# Designing an antibody against biotin carboxyl carrier protein

The target is the biotin carboxyl carrier protein of acetyl-CoA carboxylase from Pseudomonadota, possibly a single domain of it.

Target sequence: MSPLPGTFYRKPSPDSENFKNDGDSVEIDDVVGLAEVMKSFHEIKSTVSGGKIQFLIEDGDAIMPGQVIAEVE

Starting antibody Fv, with heavy (H:) and light (L:) chains each numbered sequentially: VH: QVQLVESGGVVVQPGGSLRLSCAASGFTFSDASMHWVRQAPGKGLEWVSLISQSGAMKHYSDSVKGRFTISRDNSKNSLYLQMNSLRTEDTALYYCAKDYLSIYYGSFIDAWGQGTLVTVSS VL: QSVLTQPPSASGTPGQRVTISCSGSSAIIDEYGINWYQHLPGTAPKLLIYSDNKRASGVPDRFSGSKSGTSASLAISGLQSEDEADYYCAATGDYGRKVFGGGTKLTVL

This is the structural model for those sequences.
């Protein structure tokens, strides 16, 4: 569920932990990743509460607007 | 319209600690990434740190990494810089700066405060 | 890590055109948007140019930016005494980190 095109990142820096791992619980507005567009870095936040996140793409993958990046179950 | 007002700069001894604050107004603070930038006497501008919109991402220049901590309180429209293990080379005017994030024009600082002076001296 | 390099000083007389260069690696200059700031000591820095060549609101059109290859330039035409200031080029890198040039002190003779 990406609102932006660009490059997806699961972590705040190359040597840090992911914002969320597969199976983690999410709340509305939890940051789950970053979208890089034109060297601007935008937080990608959960739009749902409850359930567990499962990512469908990898760190560093290209993304398009509307592309589903993760599912919450 | 946009205003950034820094405070907390004082004279401290080497090895000391200090916390800077920045009060923001005139924009939606929680939508903006924020920066600290400093200028030592007789020197140019040096980027110090950034914090993303919610605070989920923080980055530091190598010169301050491990000693400084950036934080924000979006309910108070406030940005902070906790400075520990201060050195004489940390003496500078510290600016609070607002990032403009655009998918069309990129990211750049578009507003600055007037700065708060930190002097690290015996 | 790449550094943006500016001449430490520049000068001109009123009415002339002055350019201030900003050089760095081709990766920084080609890939990143270059911004320019005017800094009058005792005041906050002011954005002049963003995205290489776009003027910030309220900036006179005698200020212009350009870039090519390994260099970016700020040009000031019709130089005025109030243009005497420090000028910085800057870029945004990975994760939104900023890089500043060393600054150029412009003197209006």
């Amino acid at each position: 569920m990406s609102p932006l095109p660009g490059t997806f990142y699961r972590k705040p820096s190359p040597d840090s932990e992911n914002f969320k791992n597969d199976g983690d619980s999410v709340e509305i507005d939890d940051v789950v990743g970053l979208a890089e567009v034109m060297k601007s870095f935008h937080e990608i936040k959960s739009t749902v509460s409850g359930g567990k996140i499962q990512f469908l793409i990898e760190d560093g993958d290209a993304i398009m607007p509307g592309q589903v990046i993760a599912e919450v179950e | 319209q946009v205003q950034l007002v820094e405070s907390g700069g004082v004279v401290v001894q080497p090895g000391g600690s200090l916390r800077l604050s920045c009060a923001a107004s005139g924009f939606t603070f929680s939508d903006a990434s924020m920066h600290w930038v400093r200028q030592a006497p007789g020197k140019g501008l040096e980027w110090v740190s950034l914090i993303s919109q919610s605070g989920a991402m923080k980055h530091y220049s190598d010169s301050v990494k491990g000693r400084f901590t950036i934080s924000r309180d979006n309910s108070k429209n406030s940005l902070y810089l906790q400075m520990n293990s201060l050195r004489t080379e940390d003496t500078a005017l510290y600016y609070c700066a607002k990032d403009y994030l655009s998918i069309y024009y990129g990211s750049f600082i578009d507003a600055w405060g007037q700065g708060t002076l930190v002097t690290v001296s015996s | 890590q790449s550094v943006l390099t500016q001449p430490p000083s520049a000068s001109g007389t009123p009415g002339q055109r002055v350019t201030i260069s900003c050089s760095g690696s081709s990766a920084i200059i080609d890939e990143y948007g270059i911004n320019w700031y005017q800094h009058l000591p005792g005041t906050a820095p002011k954005l002049l140019i963003y995205s290489d060549n776009k003027r910030a609101s309220g900036v006179p059109d005698r200020f212009s930016g350009s870039k090519s290859g390994t260099s970016a330039s700020l040009a000031i035409s019709g130089l005025q005494s109030e243009d005497e200031a420090d000028y910085y080029c800057a870029a945004t890198g990975d994760y939104g980190r900023k890089v500043f040039g060393g600054g150029t002190k412009l003197t209006v003779l």

All structures and effects described here are computed, not measured, and may not reflect real binding.

## Round 1

Does predicted binding go up, go down or stay flat after H:H59K, H:I103E and L:G96E? It goes up, and the variant becomes the parent sequence, on which further changes are made.

In CDR-L3, L:G96 only grazes the target's F41 (target residues carry no prefix). Glutamate has the reach to lie against S40 and F41 and hydrogen-bond to the F41 backbone. H:K59 keeps the histidine's hydrogen bond to the P12 backbone but loses its packing against S13, while H:E103 rests on V37 as the isoleucine did.

Elsewhere, H:Q53 gains a hydrogen bond to the F41 backbone, the H:A56 backbone bonds to E43, and H:M57 meets F41. The salt bridge from L:D94 to K39 goes, and L:Y95 leaves P12 and L34. A closer hold on the strand around F41 may outweigh these losses, though no single change can take the credit.

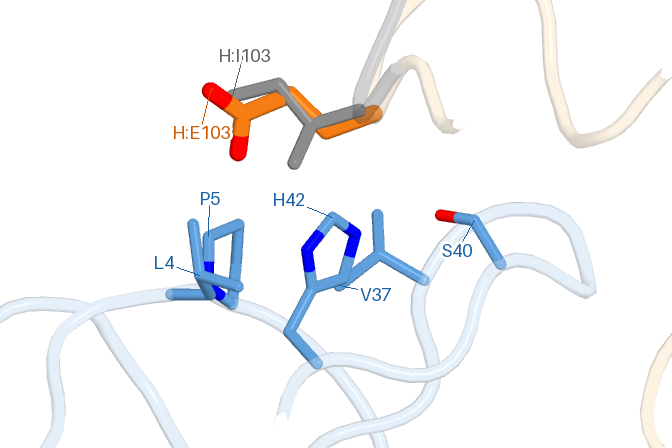
H:I103E near V37, S40 and H42, with the old side chain in gray, the new one in orange and target residues in blue. Only one of the repeated predictions is pictured each time, with dashes for its possible hydrogen bonds; the text follows the consensus of the predictions, so the two can differ.

## Round 2

How would H:S52A, H:Y104N and L:Y32F alter the interaction with the target? They are predicted to weaken it greatly, so the parent sequence stays.

In the parent, H:S52 hydrogen-bonds to E43, H:Y104 brushes M38, and L:Y32 lies against K39. Alanine and phenylalanine each drop a hydroxyl, and asparagine replaces a broad ring with a small amide. The variant has no reliable placement on the target, so the damage cannot be traced to any one contact.

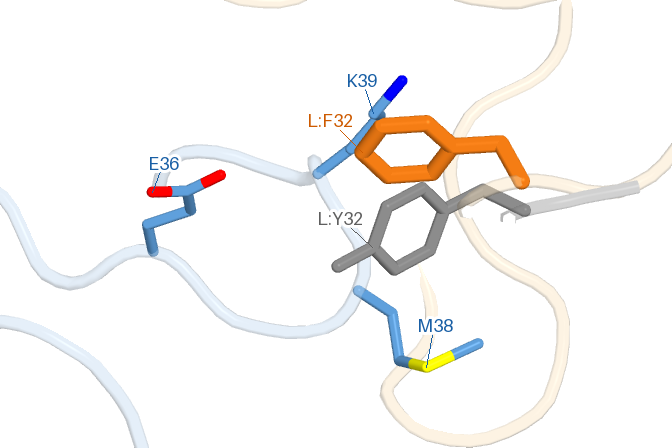
L:Y32F near E36, M38 and K39, with the variant laid onto the parent's pose.

## Round 3

Is the variant with H:Y104H, H:S107N and L:Y32R expected to be better, worse or tied? Far worse, and it is set aside.

Its position on the target is uncertain. Arginine puts a positive charge where L:Y32 rests against the positive K39, and asparagine adds bulk where H:S107 meets S40. Either could be unfavorable. This round and the previous one both replace H:Y104 and L:Y32, so one of these tyrosines may matter, but neither is tested alone.

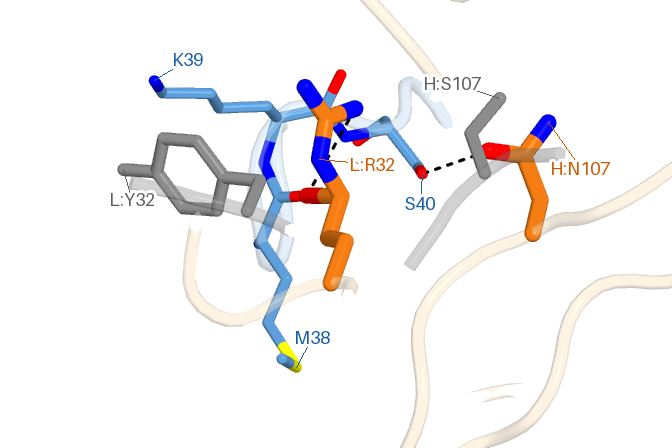
L:Y32R and H:S107N near M38, K39 and S40.

## Round 4

Is computed binding up, down or flat after H:S107A? Down, so the parent keeps its serine.

This CDR-H3 residue sits against S40. Alanine keeps that contact and even adds a hydrogen bond to S40 through its own backbone. The contacts therefore do not explain the decline, and they show that an extra hydrogen bond need not improve a design.

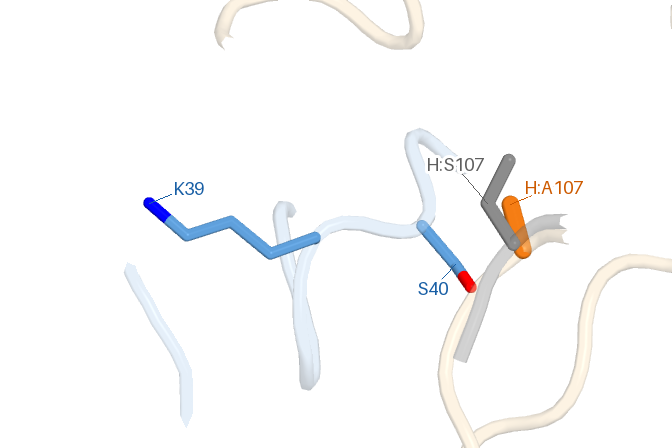
H:S107A beside K39 and S40.

## Round 5

What would H:Q53R, H:L101I and L:Y95G do to the interaction? They would sharply weaken it in the prediction, and none is kept.

In the parent, H:Q53 bonds to the F41 backbone and engages E43, H:L101 leans on S40, and L:Y95 covers P14 and F41. Glycine removes an aromatic ring well suited to proline and phenylalanine, and arginine may not reproduce the glutamine's hydrogen bonding. With no dependable model of the complex, these remain guesses.

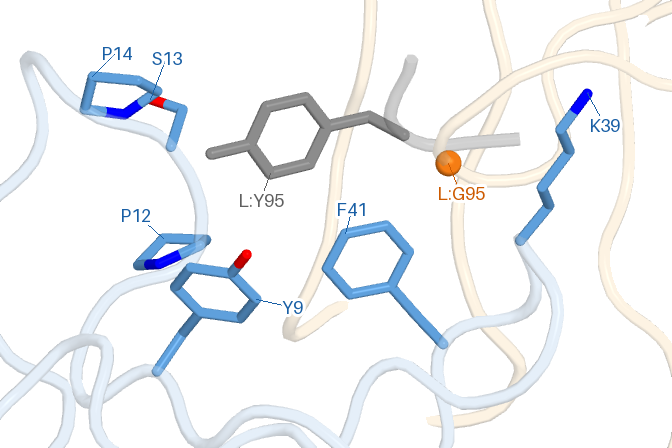
L:Y95G near P12, S13, P14 and F41.

## Round 6

Does H:L101I alone make for a better, worse or tied prediction? A far worse one, and the parent is unchanged.

Leucine rests against S40, whereas the isoleucine variant finds no convincing placement. The two residues have the same size and similar hydrophobicity, so this part of CDR-H3 may be sensitive to shape. This change is damaging enough to account for round 5, which therefore says little about H:Q53R or L:Y95G.

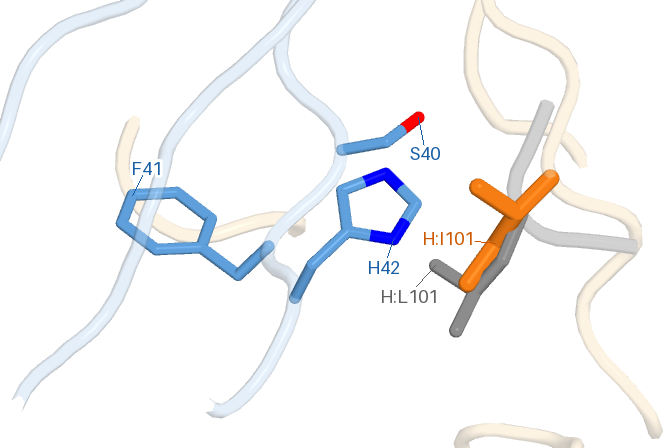
H:L101I beside S40, F41 and H42.

## Round 7

Up, down or flat: where does predicted binding go after H:S54V, H:S107D and L:T92N? Far down, and the variant is dropped.

H:S54 hydrogen-bonds to E43 through both its backbone and its hydroxyl, and valine has no hydroxyl to offer. Aspartate brings a charge to the H:S107 contact with S40, while asparagine replaces a threonine that just reaches K39. The lost hydroxyl is a plausible cause, but the modelled complex is too uncertain to separate the three.

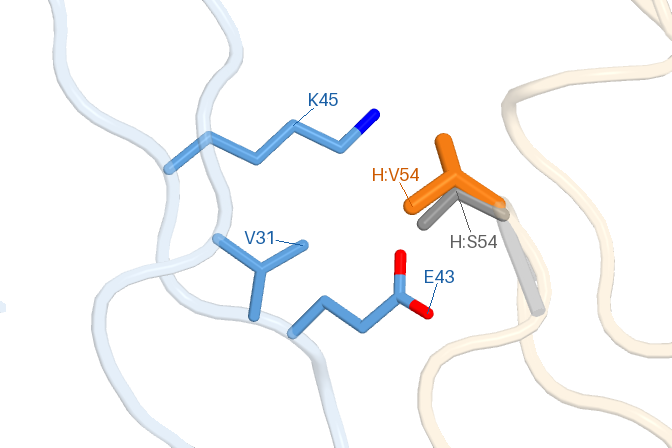
H:S54V near V31, E43 and K45.

## Round 8

How would H:S52I affect the interaction? It is expected to strengthen it, and the variant becomes the new parent sequence.

Isoleucine gives up the serine's hydrogen bond to E43 but still lies against that residue. The nearby H:G55 backbone now bonds to E43, L:D30 forms a salt bridge with K39, and H:S107 slips off S40.

The larger nonpolar side chain may suit the hydrocarbon part of the glutamate while the rest of CDR-H2 satisfies its carboxylate. The hydroxyl at H:52 appears dispensable, so its loss alone is an unlikely explanation for round 2.

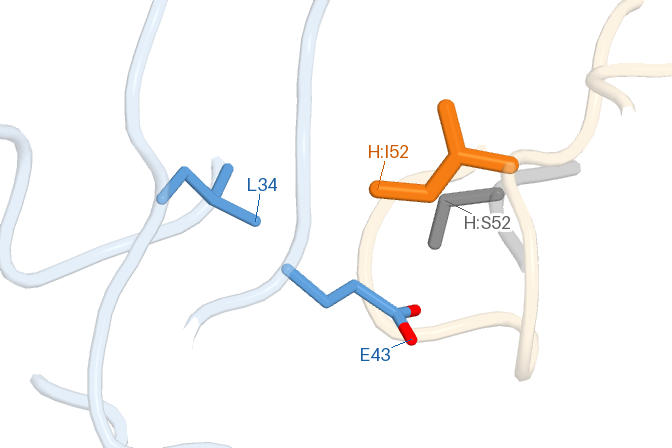
H:S52I beside L34 and E43.

## Round 9

Is H:L101G modelled as better, worse or a tie? Better, and it is carried forward.

In the current parent, leucine contacts S40 and H42, while glycine only skims S40. H:S107 returns to S40, and the H:S102 backbone loses its hydrogen bond to that residue. The leucine's packing seems unnecessary, and removing its bulk may let CDR-H3 settle more comfortably against the strand.

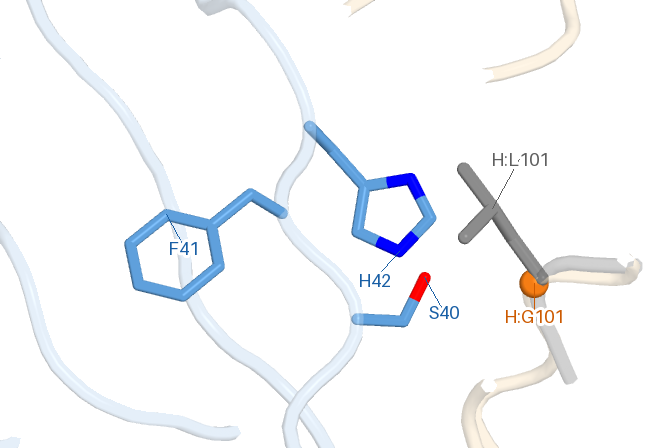
H:L101G beside S40, F41 and H42.

## Round 10

Does expected binding rise, fall or stay flat after H:G101T? It stays about flat, so glycine remains.

Threonine lightly touches S40, F41 and H42, and the bond from the H:S102 backbone to S40 returns, with no clear benefit. Threonine branches next to the backbone just as isoleucine does, so branching alone is unlikely to explain round 6. Smaller residues seem to suit H:101, although isoleucine was tried in an earlier parent.

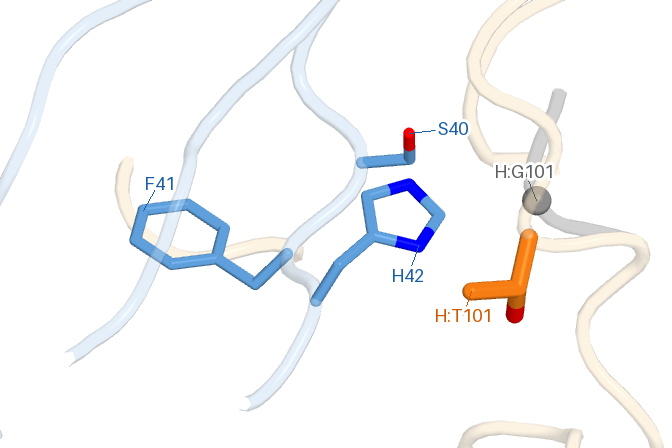
H:G101T beside S40, F41 and H42.

## Round 11

How would H:S107A alter the interaction in the present parent? It is predicted to strengthen it, and alanine is adopted.

Serine and alanine both rest against S40, so the contacts do not account for the gain. The same change was unfavorable in round 4, before H:S52I and H:L101G were in place. Those changes may have shifted how CDR-H3 sits, a reminder that the value of a residue depends on the sequence around it.

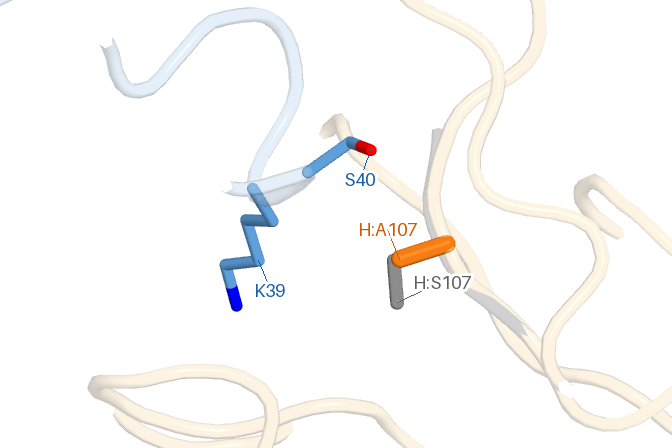
H:S107A next to K39 and S40.

## Round 12

Would H:M57G, H:G101V and H:S102R give a better, worse or tied prediction? Far worse, and the parent stands.

H:M57 spans a hydrophobic patch formed by P12, L34 and F41, which glycine cannot cover. Valine and arginine add bulk at CDR-H3 positions that only brush the target around S40. Lost packing and crowding are both plausible, but the variant cannot be placed well enough to tell.

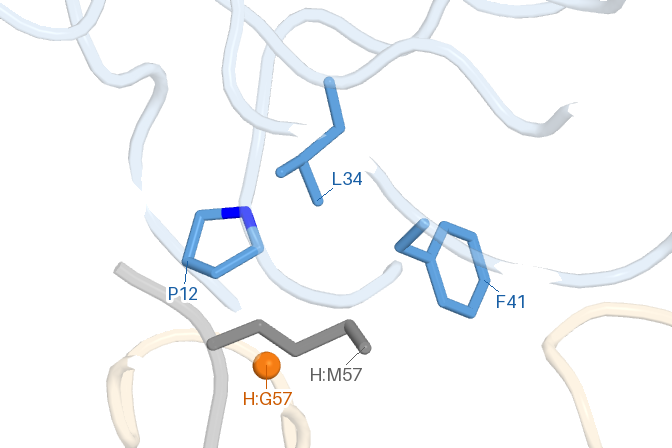
H:M57G near P12, L34 and F41.

## Round 13

Is predicted binding up, down or flat with H:A107L, L:D30E and L:Y95S? Down by a wide margin, so all three are discarded.

Leucine is much larger than the alanine that meets S40. Glutamate keeps the charge of L:D30 but lengthens the side chain that pairs with K39, and serine takes away the L:Y95 ring that lies against P14 and F41. No trustworthy arrangement emerges, and any of these changes could be responsible.

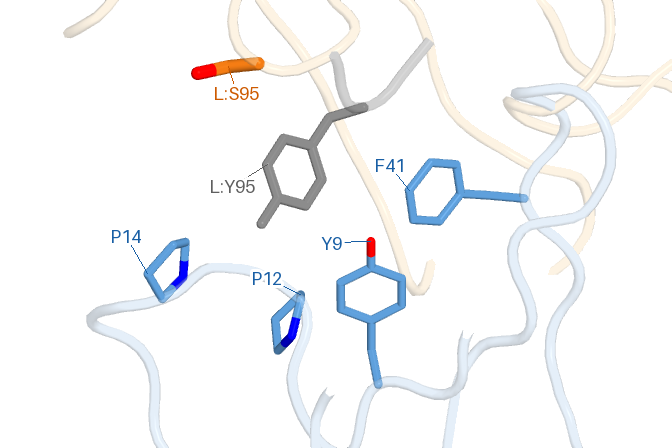
L:Y95S near Y9, P12, P14 and F41, with the variant laid onto the parent's pose.

## Round 14

What would H:Q53A do to the interaction? It would weaken it considerably, by prediction, so glutamine stays.

The glutamine hydrogen-bonds to the F41 backbone and lies along E43, whereas alanine makes no lasting contact. The effect spreads along CDR-H2: H:G55 and H:A56 lose their backbone bonds to E43, and H:A56 no longer presses against it. This suggests that H:Q53 anchors the loop and positions its neighbors around the glutamate.

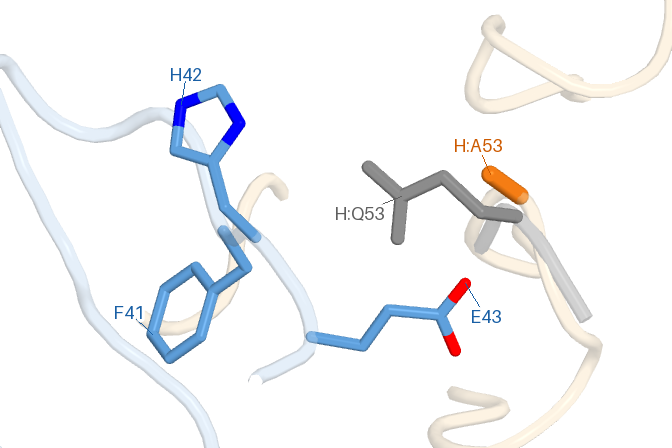
H:Q53A beside F41, H42 and E43.

## Round 15

Is the variant with H:Y100H, H:Y105E and L:I34V expected to be better, worse or tied? Better, and it becomes the parent sequence.

None of the three original residues touches the target consistently, and among the replacements only H:E105 grazes M38. The contacts offer little explanation. An indirect effect on loop shape is possible, but it cannot be assigned to any one change.

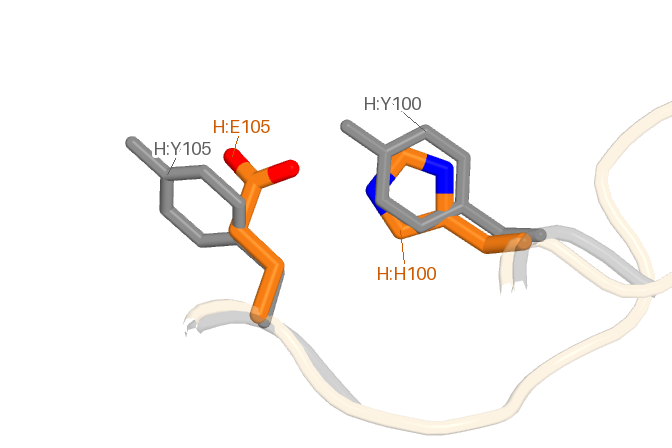
H:Y105E and H:Y100H, with no target residue close enough to be drawn.

## The resulting design

The round 15 variant is the best overall, with a confidently modelled interface and far better predicted binding than the start. It carries H:S52I, H:H59K, H:Y100H, H:L101G, H:I103E, H:Y105E, H:S107A, L:I34V and L:G96E.

Final sequence: VH: QVQLVESGGVVVQPGGSLRLSCAASGFTFSDASMHWVRQAPGKGLEWVSLIIQSGAMKKYSDSVKGRFTISRDNSKNSLYLQMNSLRTEDTALYYCAKDHGSEYEGAFIDAWGQGTLVTVSS VL: QSVLTQPPSASGTPGQRVTISCSGSSAIIDEYGVNWYQHLPGTAPKLLIYSDNKRASGVPDRFSGSKSGTSASLAISGLQSEDEADYYCAATGDYERKVFGGGTKLTVL

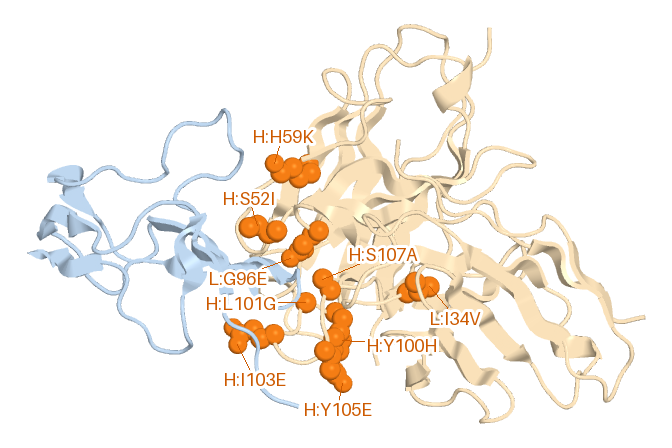
The whole final complex, with the target in pale blue, the binder in pale orange and side chains that differ from the start as orange spheres.

## What this target wants from a binder

The predictions favor a binder that grips the strand from S40 to E43. Single changes support a long hydrogen-bonding glutamine at H:53 for the F41 backbone and a nonpolar isoleucine at H:52 against E43. They also favor little bulk near S40, with glycine or threonine at H:101 and, in this setting, alanine at H:107. E43 is further held by the H:S54 hydroxyl and the backbone from H:S54 to H:A56.

Other preferences rest on modelled contacts and grouped changes. Hydrophobic H:M57 covers P12, L34 and F41, aromatic L:Y95 meets F41, and H:A56 fits against F19 and V31. The long polar side chains of L:E96 and H:K59 reach the backbone at F41 and P12, and H:E103 lies against V37 and H42. K39 is met by acidic L:D30, aromatic L:Y32 and L:T92.

The predictions argue most directly against alanine at H:53 and isoleucine at H:101. More tentatively, they discourage bulky or charged residues at H:107, removing the H:S54 hydroxyl, and stripping the large side chains from H:M57, L:Y95 or H:Y104, as well as replacing L:Y32.